Target, a DUF6215 domain-containing protein from Kitasatospora (possibly one domain of it): MPVRPASYDHAGSTDPRIAVVEPYGTESSLTAGKTRRNTRATVTTAALAAAGLGGAAWVMTVARTEQAEPPAACVAARPTDPPGYAALCAALNRPDLPALLGTPKDRVSIAQPAPFAFGAAMAEVRLGTYVVALTESSTTVEEIADTPRYLPHAVTLLDHPAQTYSTDAMTFGSDAQGKAGFLGIGSRVEHLIAAQAPGIPGGRTFEIAVFRNDGRPVDDATVHRVAEAVFPTLPAWTIAPPTSPGN

Starting design, a 64-residue minibinder: MIFNFYDLIKYFIDSLDEKKRKKVKKLLKKLDDDYDILSDDEYNEILEEIMSILSDVIFKKFFN

Modelled complex:
């Protein structure tokens, strides 16, 4: 069974996952700037063939035109993708996602199964400098709360138990000499994980994770706003009835 | 490629030999025990030591 058995003694099956891979070393971002080894090495390497694989001038011209055109659609689920990816991608890749992030002019460039989701159902959407992931998993809010290195803070999202927390992004790719390897500790990833049901501590969760590849911080309010919009659209999300005394 | 650090550990820790696995677990416990007193430099040194231990298994998986 290829589950993640090595939950830490305190946290259990904590599973916030964002992976950004630079397999071809192609820079697709228009962000100009000084090359730094470990902070902006993340390239929005598009899964789109027109952006990443080179080719004739026609391909480069088409890629420029497509950047001014409609947002990318979710990549179709493959038989090897975890069940549930397609629903997660559809929920995350919503027309108002750029506005929820505070960048309404951005356009989704990639919407796909998250690379290296380690068996979890996980969708990843990239737009502008943002990478956003949506995960459904058995990781509980209690497991996150019990992991001090993640700086967890208890919150409530739509009357569901939730935790915000932060993790370090780890960057792998090719250095200037083309040698593959660990490039360094990158930007912080900000997370919100919430129980799918309002009264079930230790239950299954949904999680939004947000990372910027330009090194700028992600505001917790942004993560909260995305989660608040997305989670209620997912079939397993149970909306709590309003209550006065115990919330 | 950018990974959440926790997921890298959980995915690769069982690929390590016992000596390396025990060392990684000890370093993770130090992060959990001392998260509020470690300086940023000390915290990053621990993360880099963990990544140094994992480098071969990560490299084989992603960069054959």
């Amino acid at each position: 069974m290829p589950v993640r058995p090595a939950s830490y003694d305190h946290a259990g099956s904590t599973d916030p996952r964002i992976a950004v891979v630079e397999p071809y070393g192609t820079e697709s971002s228009l962000t100009a700037g000084k090359t730094r080894r470990n902070t902006r090495a993340t390239v929005t390497t598009a899964a789109l063939a027109a952006a990443g694989l080179g080719g004739a001038a026609w391909v480069m011209t088409v890629a420029r035109t497509e950047q001014a055109e409609p947002p990318a659609a979710c990549v179709a689920a493959r038989p090897t993708d975890p069940p549930g990816y397609a629903a997660l991608c559809a929920a995350l890749n919503r027309p108002d996602l750029p506005a929820l992030l505070g960048t309404p002019k951005d356009r989704v460039s990639i919407a796909q199964p998250a690379p290296f989701a380690f068996g979890a159902a996980m969708a990843e959407v990239r737009l502008g400098t943002y990478v956003v992931a949506l995960t459904e998993s058995s990781t509980t809010v209690e497991e996150i709360a019990d992991t001090p290195r993640y700086l967890p803070h208890a919150v409530t999202l739509l009357d569901h138990p939730a935790q915000t927390y932060s993790t370090d992004a780890m960057t792998f790719g090719s250095d200037a000499q083309g040698k593959a390897g660990f490039l360094g500790i990158g930007s912080r990833v900000e997370h919100l994980i919430a129980a799918q049901a309002p009264g079930i501590p230790g239950g299954r969760t949904f999680e939004i994770a947000v990372f910027r590849n330009d090194g700028r911080p992600v505001d917790d309010a942004t993560v909260h706003r995305v989660a608040e919009a997305v989670f209620p659209t997912l079939p397993a999300w149970t909306i709590a009835p309003p209550t006065s005394p115990g919330n | 490629m950018i990974f959440n650090f926790y997921d890298l550990i959980k995915y690769f820790i069982d690929s390590l030999d016992e000596k390396k696995r025990k060392k990684v677990k000890k370093l993770l416990k130090k992060l959990d025990d001392d998260y509020d007193i470690l300086s940023d430099d000390e915290y990053n040194e621990i993360l880099e030591e963990i990544m140094s231990i994992l480098s071969d298994v990560i490299f084989k998986k992603f960069f054959n």

The site spans several target strands, neighbouring loops and a helical stretch around Arg149. The binder's short N-terminal strand makes backbone hydrogen bonds with target Met170 and Phe172, beside Phe116 and Phe118. Its first helix reaches target Tyr150, its second helix and the following loop meet Pro148 and Arg149, and its third helix runs from Asp168 and Ile185 across to Phe172 and Ala180.

All structures and effects on binding here are a prediction model's estimates, presumably reasonable but not measured. Each mutant is compared with the parent, the best design up to that point. Residues numbered above 64 are the target's; the rest are the binder's unless stated otherwise.

## Mutant 1: Y6M/L28Q

Y6M/L28Q is predicted to bind worse than the starting design. In the parent, Tyr6 in the first helix packs against Tyr150, and Leu28 in the second lies against Arg149. The mutant cannot be placed reliably on the target, so its contacts are unknown. Losing the ring or making position 28 polar could be responsible, and the pair does not separate the two.

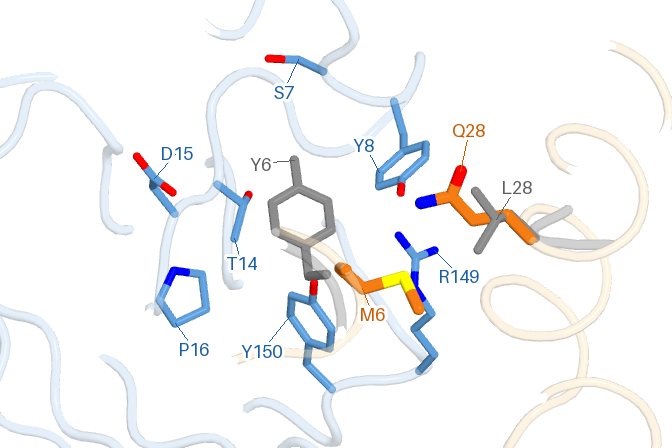
Y6M/L28Q overlaid on the parent's pose near target Arg149 and Tyr150, with old side chains gray, new ones orange and target residues blue. In every panel, a dashed line is a polar contact in that particular model; the text goes by what most predictions agree on, which may be fewer bonds.

## Mutant 2: D32Y

Predicted binding is weaker with D32Y. Asp32, in the second helix, rests against Pro148 and forms a salt bridge with Arg149. Tyrosine is bulky and uncharged, so it cannot keep that bridge, which may be why no dependable pose emerges.

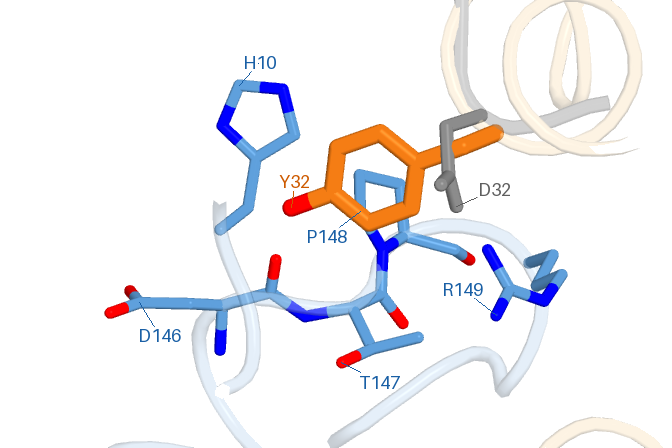
D32Y overlaid on the parent's pose beside target Pro148 and Arg149.

## Mutant 3: F3K

F3K is expected to reduce affinity. Phe3, on the binder's strand, sits among Phe116, Phe118 and Phe172 while its backbone hydrogen-bonds to Met170. The mutant's placement is uncertain, but a charged, flexible lysine is probably a poor substitute in this aromatic cluster.

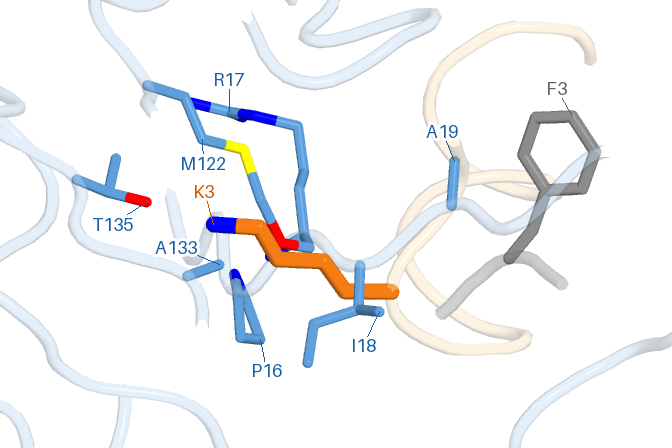
F3K overlaid on the parent's pose, with target Ile18, Ala19 and Met122 among the residues drawn.

## Mutant 4: F5H/L28Q

F5H/L28Q is predicted to be damaging. Phe5 starts the first helix, packing against Met170 and making a backbone hydrogen bond to Asp168. Histidine offers a smaller, more polar ring, and glutamine again replaces the leucine beside Arg149. Either loss of hydrophobic surface might matter, and the model settles on no binding mode that could tell them apart.

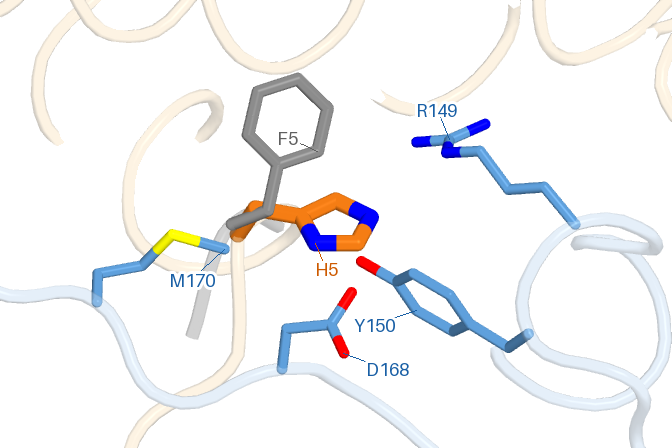
F5H with target Arg149, Tyr150, Asp168 and Met170.

## Mutant 5: Y35F

The Y35F mutant is predicted to bind worse. Tyr35, in the loop after the second helix, lies against Pro148 and Leu151. Phenylalanine removes only the hydroxyl, yet the pose becomes unreliable. A polar group may be useful here, though the parent's contacts do not explain the result.

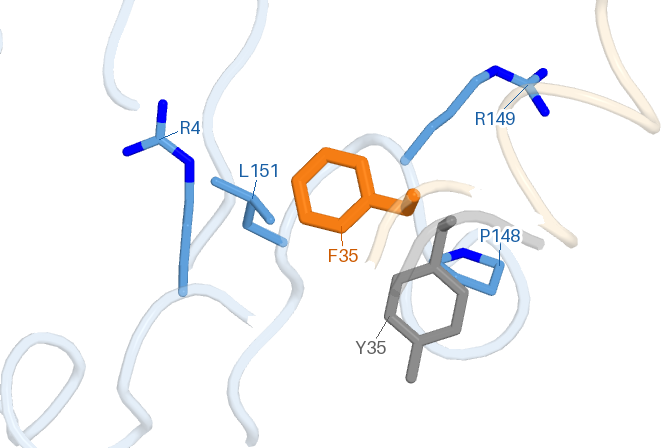
Y35F near target Pro148, Arg149 and Leu151.

## Mutant 6: D32K

D32K is expected to lower affinity. It replaces the acidic partner of Arg149 with a positive charge, so attraction presumably turns to repulsion. The model finds no convincing arrangement for the complex.

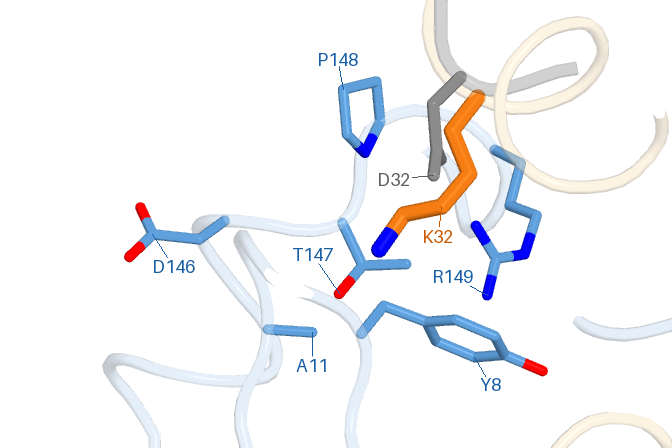
D32K overlaid on the parent's pose near target Asp146, Pro148 and Arg149.

## Mutant 7: L28V

With L28V, predicted binding is weaker. Valine stays hydrophobic but is shorter than leucine and less suited to a helix, and the mutant has no well-defined pose. Together with the L28Q pairs, this suggests that packing against Arg149 needs both reach and nonpolar character.

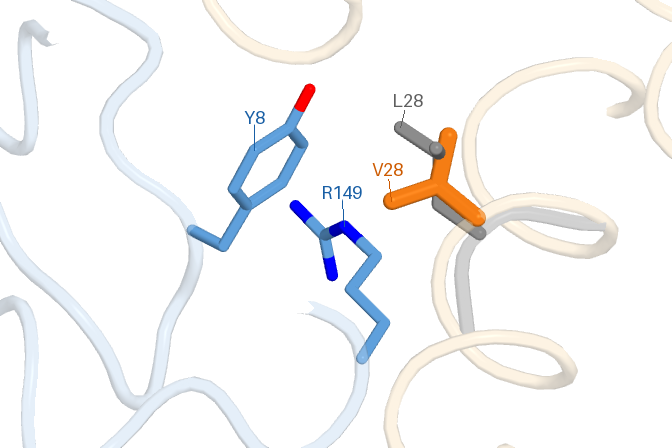
L28V overlaid on the parent's pose with target Tyr8 and Arg149.

## Mutant 8: Y35D

Y35D is predicted to be damaging. Aspartate lacks the ring that lies against Pro148 and Leu151, and the model cannot place the mutant with certainty. Since phenylalanine also fares worse, neither polarity alone nor a ring alone appears sufficient.

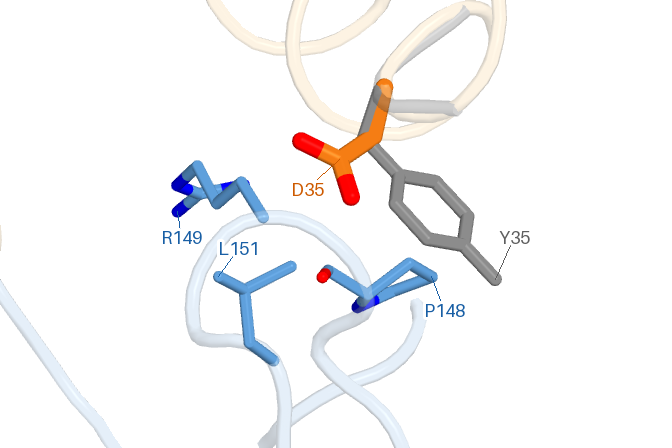
Y35D overlaid on the parent's pose beside target Pro148, Arg149 and Leu151.

## Mutant 9: K10S/D32S

The double mutant K10S/D32S is predicted to bind worse. Lys10, in the first helix, has no consistent target contact in the parent, whereas serine at position 32 gives up the salt bridge to Arg149. That loss is the likelier cause, but with paired mutations and an unresolved pose, K10S cannot be excluded.

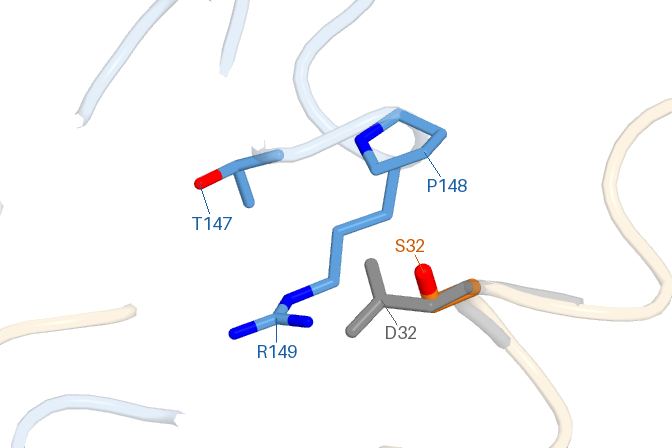
D32S overlaid on the parent's pose near target Thr147, Pro148 and Arg149.

## Mutant 10: D32E

D32E is expected to reduce affinity. Glutamate keeps the negative charge and adds just one methylene, but no trustworthy pose results. The fit against Pro148 and Arg149 therefore seems to depend on aspartate's length as well as its charge.

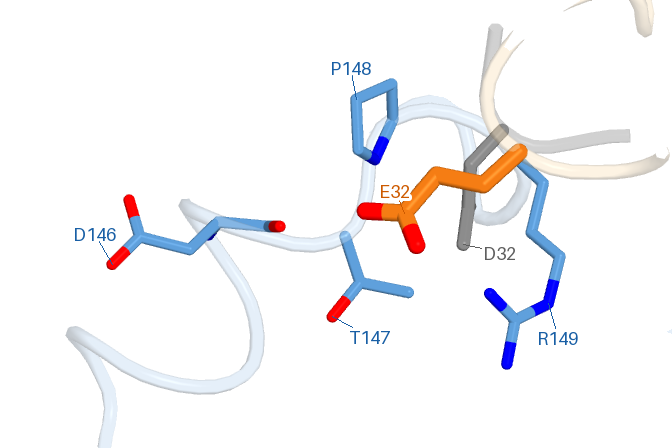
D32E beside target Thr147, Pro148 and Arg149.

## Mutant 11: F3Q

Predicted binding weakens with F3Q, and the binder's position is again uncertain. Glutamine is neutral, so lysine's charge is unlikely to be the whole problem at this position. Both replacements lack the ring that fits among Phe116, Phe118 and Phe172. The starting design remains the parent.

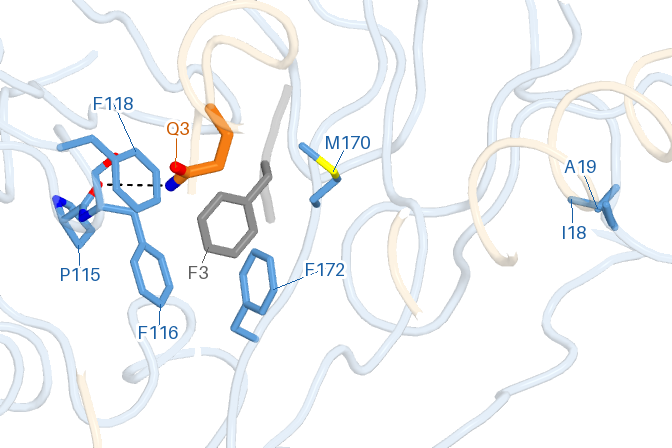
F3Q among target Phe116, Phe118, Met170 and Phe172.

## Mutant 12: S55T

S55T is predicted to bind far better. Ser55, in the third helix, makes no lasting target contact, while threonine, with one more methyl group, packs against Gly181. Glycine has no side chain, so the methyl may fill space over the target's backbone.

The pose also shifts. Asn4 gains packing against Val189 and His191, Tyr6 gains a hydrogen bond to Thr139, and Phe63 leaves Phe172. The benefit may owe as much to this reseating as to the local contact. S55T becomes the parent.

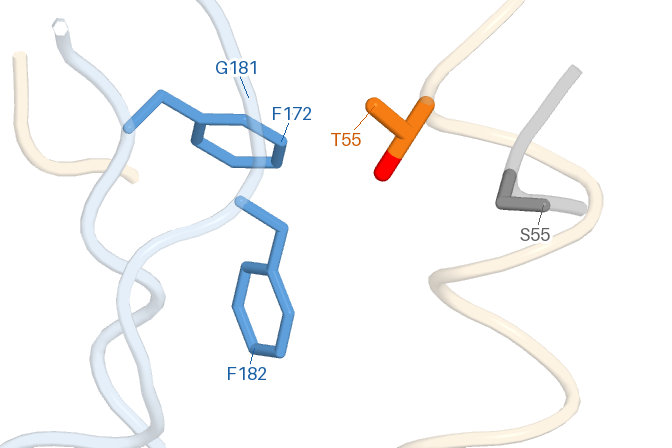
S55T with target Phe172, Gly181 and Phe182.

## Mutant 13: Y43G

Y43G is expected to reduce affinity sharply relative to the S55T parent. There, Tyr43 in the third helix packs against Asp168 and hydrogen-bonds to both Asp168 and Arg188. Glycine removes the side chain and may loosen the helix too, either of which could explain why the model no longer places the binder reliably.

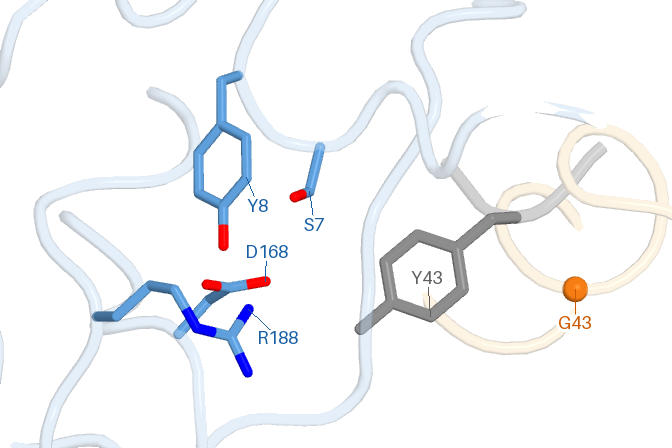
Y43G near target Asp168 and Arg188.

## Mutant 14: D32I

Predicted binding is much weaker with D32I. In this parent, Asp32 packs against Pro148 and Arg149, forms the salt bridge, and also hydrogen-bonds to the Arg149 backbone. Isoleucine's side chain can make neither polar interaction, and the pose is left in doubt. Hydrophobic packing apparently cannot substitute for them.

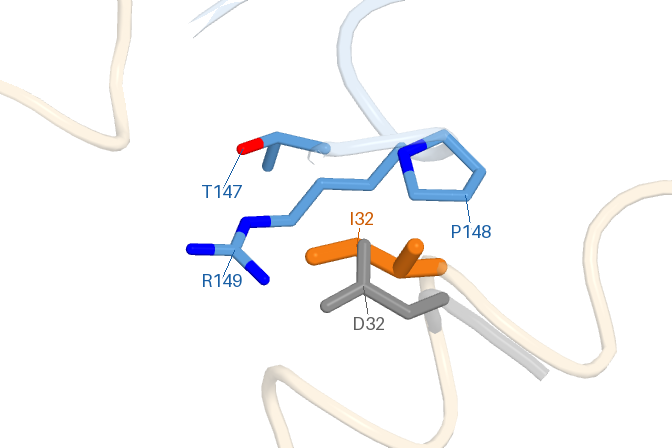
D32I overlaid on the parent's pose beside target Thr147, Pro148 and Arg149.

## Mutant 15: Y6K/Y35H

Y6K/Y35H is predicted to be advantageous. Lys6 loses tyrosine's hydrogen bond to Thr139 but keeps its packing against Ile144, Tyr150 and Tyr165, presumably through the long aliphatic stem. His35 stays against Pro148 and drops Tyr35's contact with the target's Arg4. Like tyrosine, histidine combines a ring with polarity, which fits the earlier results at this position.

Elsewhere, Phe63 gains contact with Ala180, while Phe5 loses Tyr150 and Leu47 loses Met170. These contacts do not clearly explain the gain, and neither mutation can be credited alone. Both join S55T in the new parent.

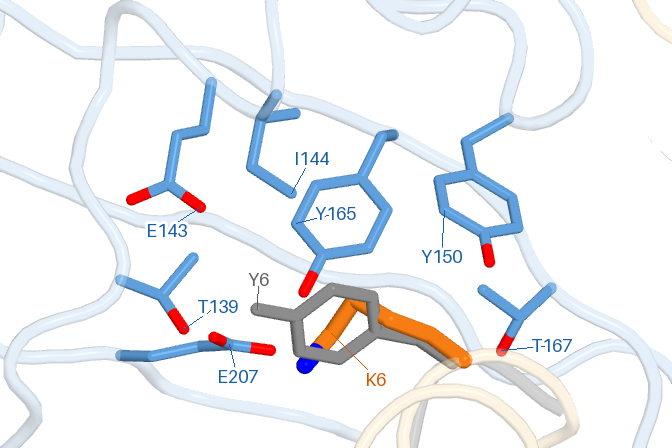
Y6K with target Thr139, Ile144, Tyr150 and Tyr165.

## Mutant 16: F12I/E48A

F12I/E48A is predicted to bind far worse. Phe12, in the first helix, packs against Phe118, and Glu48, in the third, only grazes Ile185. Neither replacement keeps a stable target contact.

Lys6 and Lys10 gain salt bridges to Glu207 and Glu143, respectively, but Asn4 loses Val189 and His191, and Leu8 trades Met170 for Phe118. The missing aromatic contact is a plausible cause, although the two mutations are not tested separately. Neither is kept.

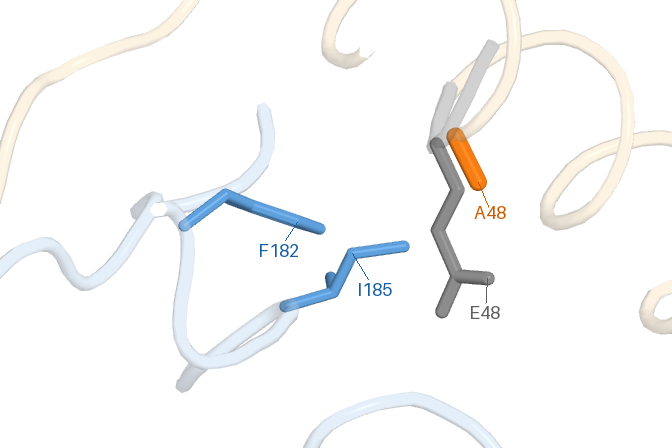
E48A near target Phe182 and Ile185.

## The resulting design

The best design overall is Y6K/Y35H/S55T. It is predicted to bind far better than the starting design, with a confidently modelled interface.

Its sequence: MIFNFKDLIKYFIDSLDEKKRKKVKKLLKKLDDDHDILSDDEYNEILEEIMSILTDVIFKKFFN

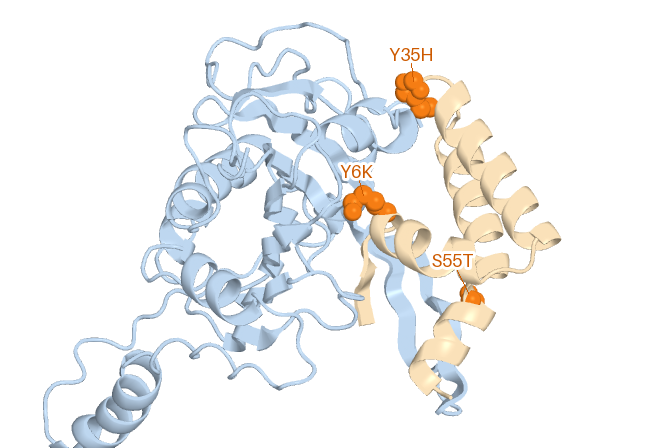
The whole final complex, with the target pale blue, the binder pale orange and the side chains changed by Y6K/Y35H/S55T as orange spheres.

## What the target wants

The predictions favor a binder strand hydrogen-bonded to the backbone of Met170 and Phe172, with hydrophobic side chains covering those residues, Phe116 and Phe118. Phe3 is central, and polar replacements fare worse. Phe5 and Phe12 look worth keeping, on evidence from double mutants only. Leu8, Tyr11, Met51, Ile58, Phe59 and Phe62 add to this packing but are untested.

Around Pro148 and Arg149, the predictions favor aspartate at 32, where even glutamate falls short, leucine at 28, and a ring with a polar group at 35. Lysine at 6 suits the Ile144, Tyr150 and Tyr165 patch, at least alongside His35. In the third helix, they favor Tyr43 for its hydrogen bonds to Asp168 and Arg188, and threonine over serine at 55, although the Thr55 contact with Gly181 is not a steady feature of the final model.

The changes to avoid are replacing Asp32, shortening Leu28, putting phenylalanine or aspartate at 35, stripping the side chain from 43, and removing rings that face the target's phenylalanines.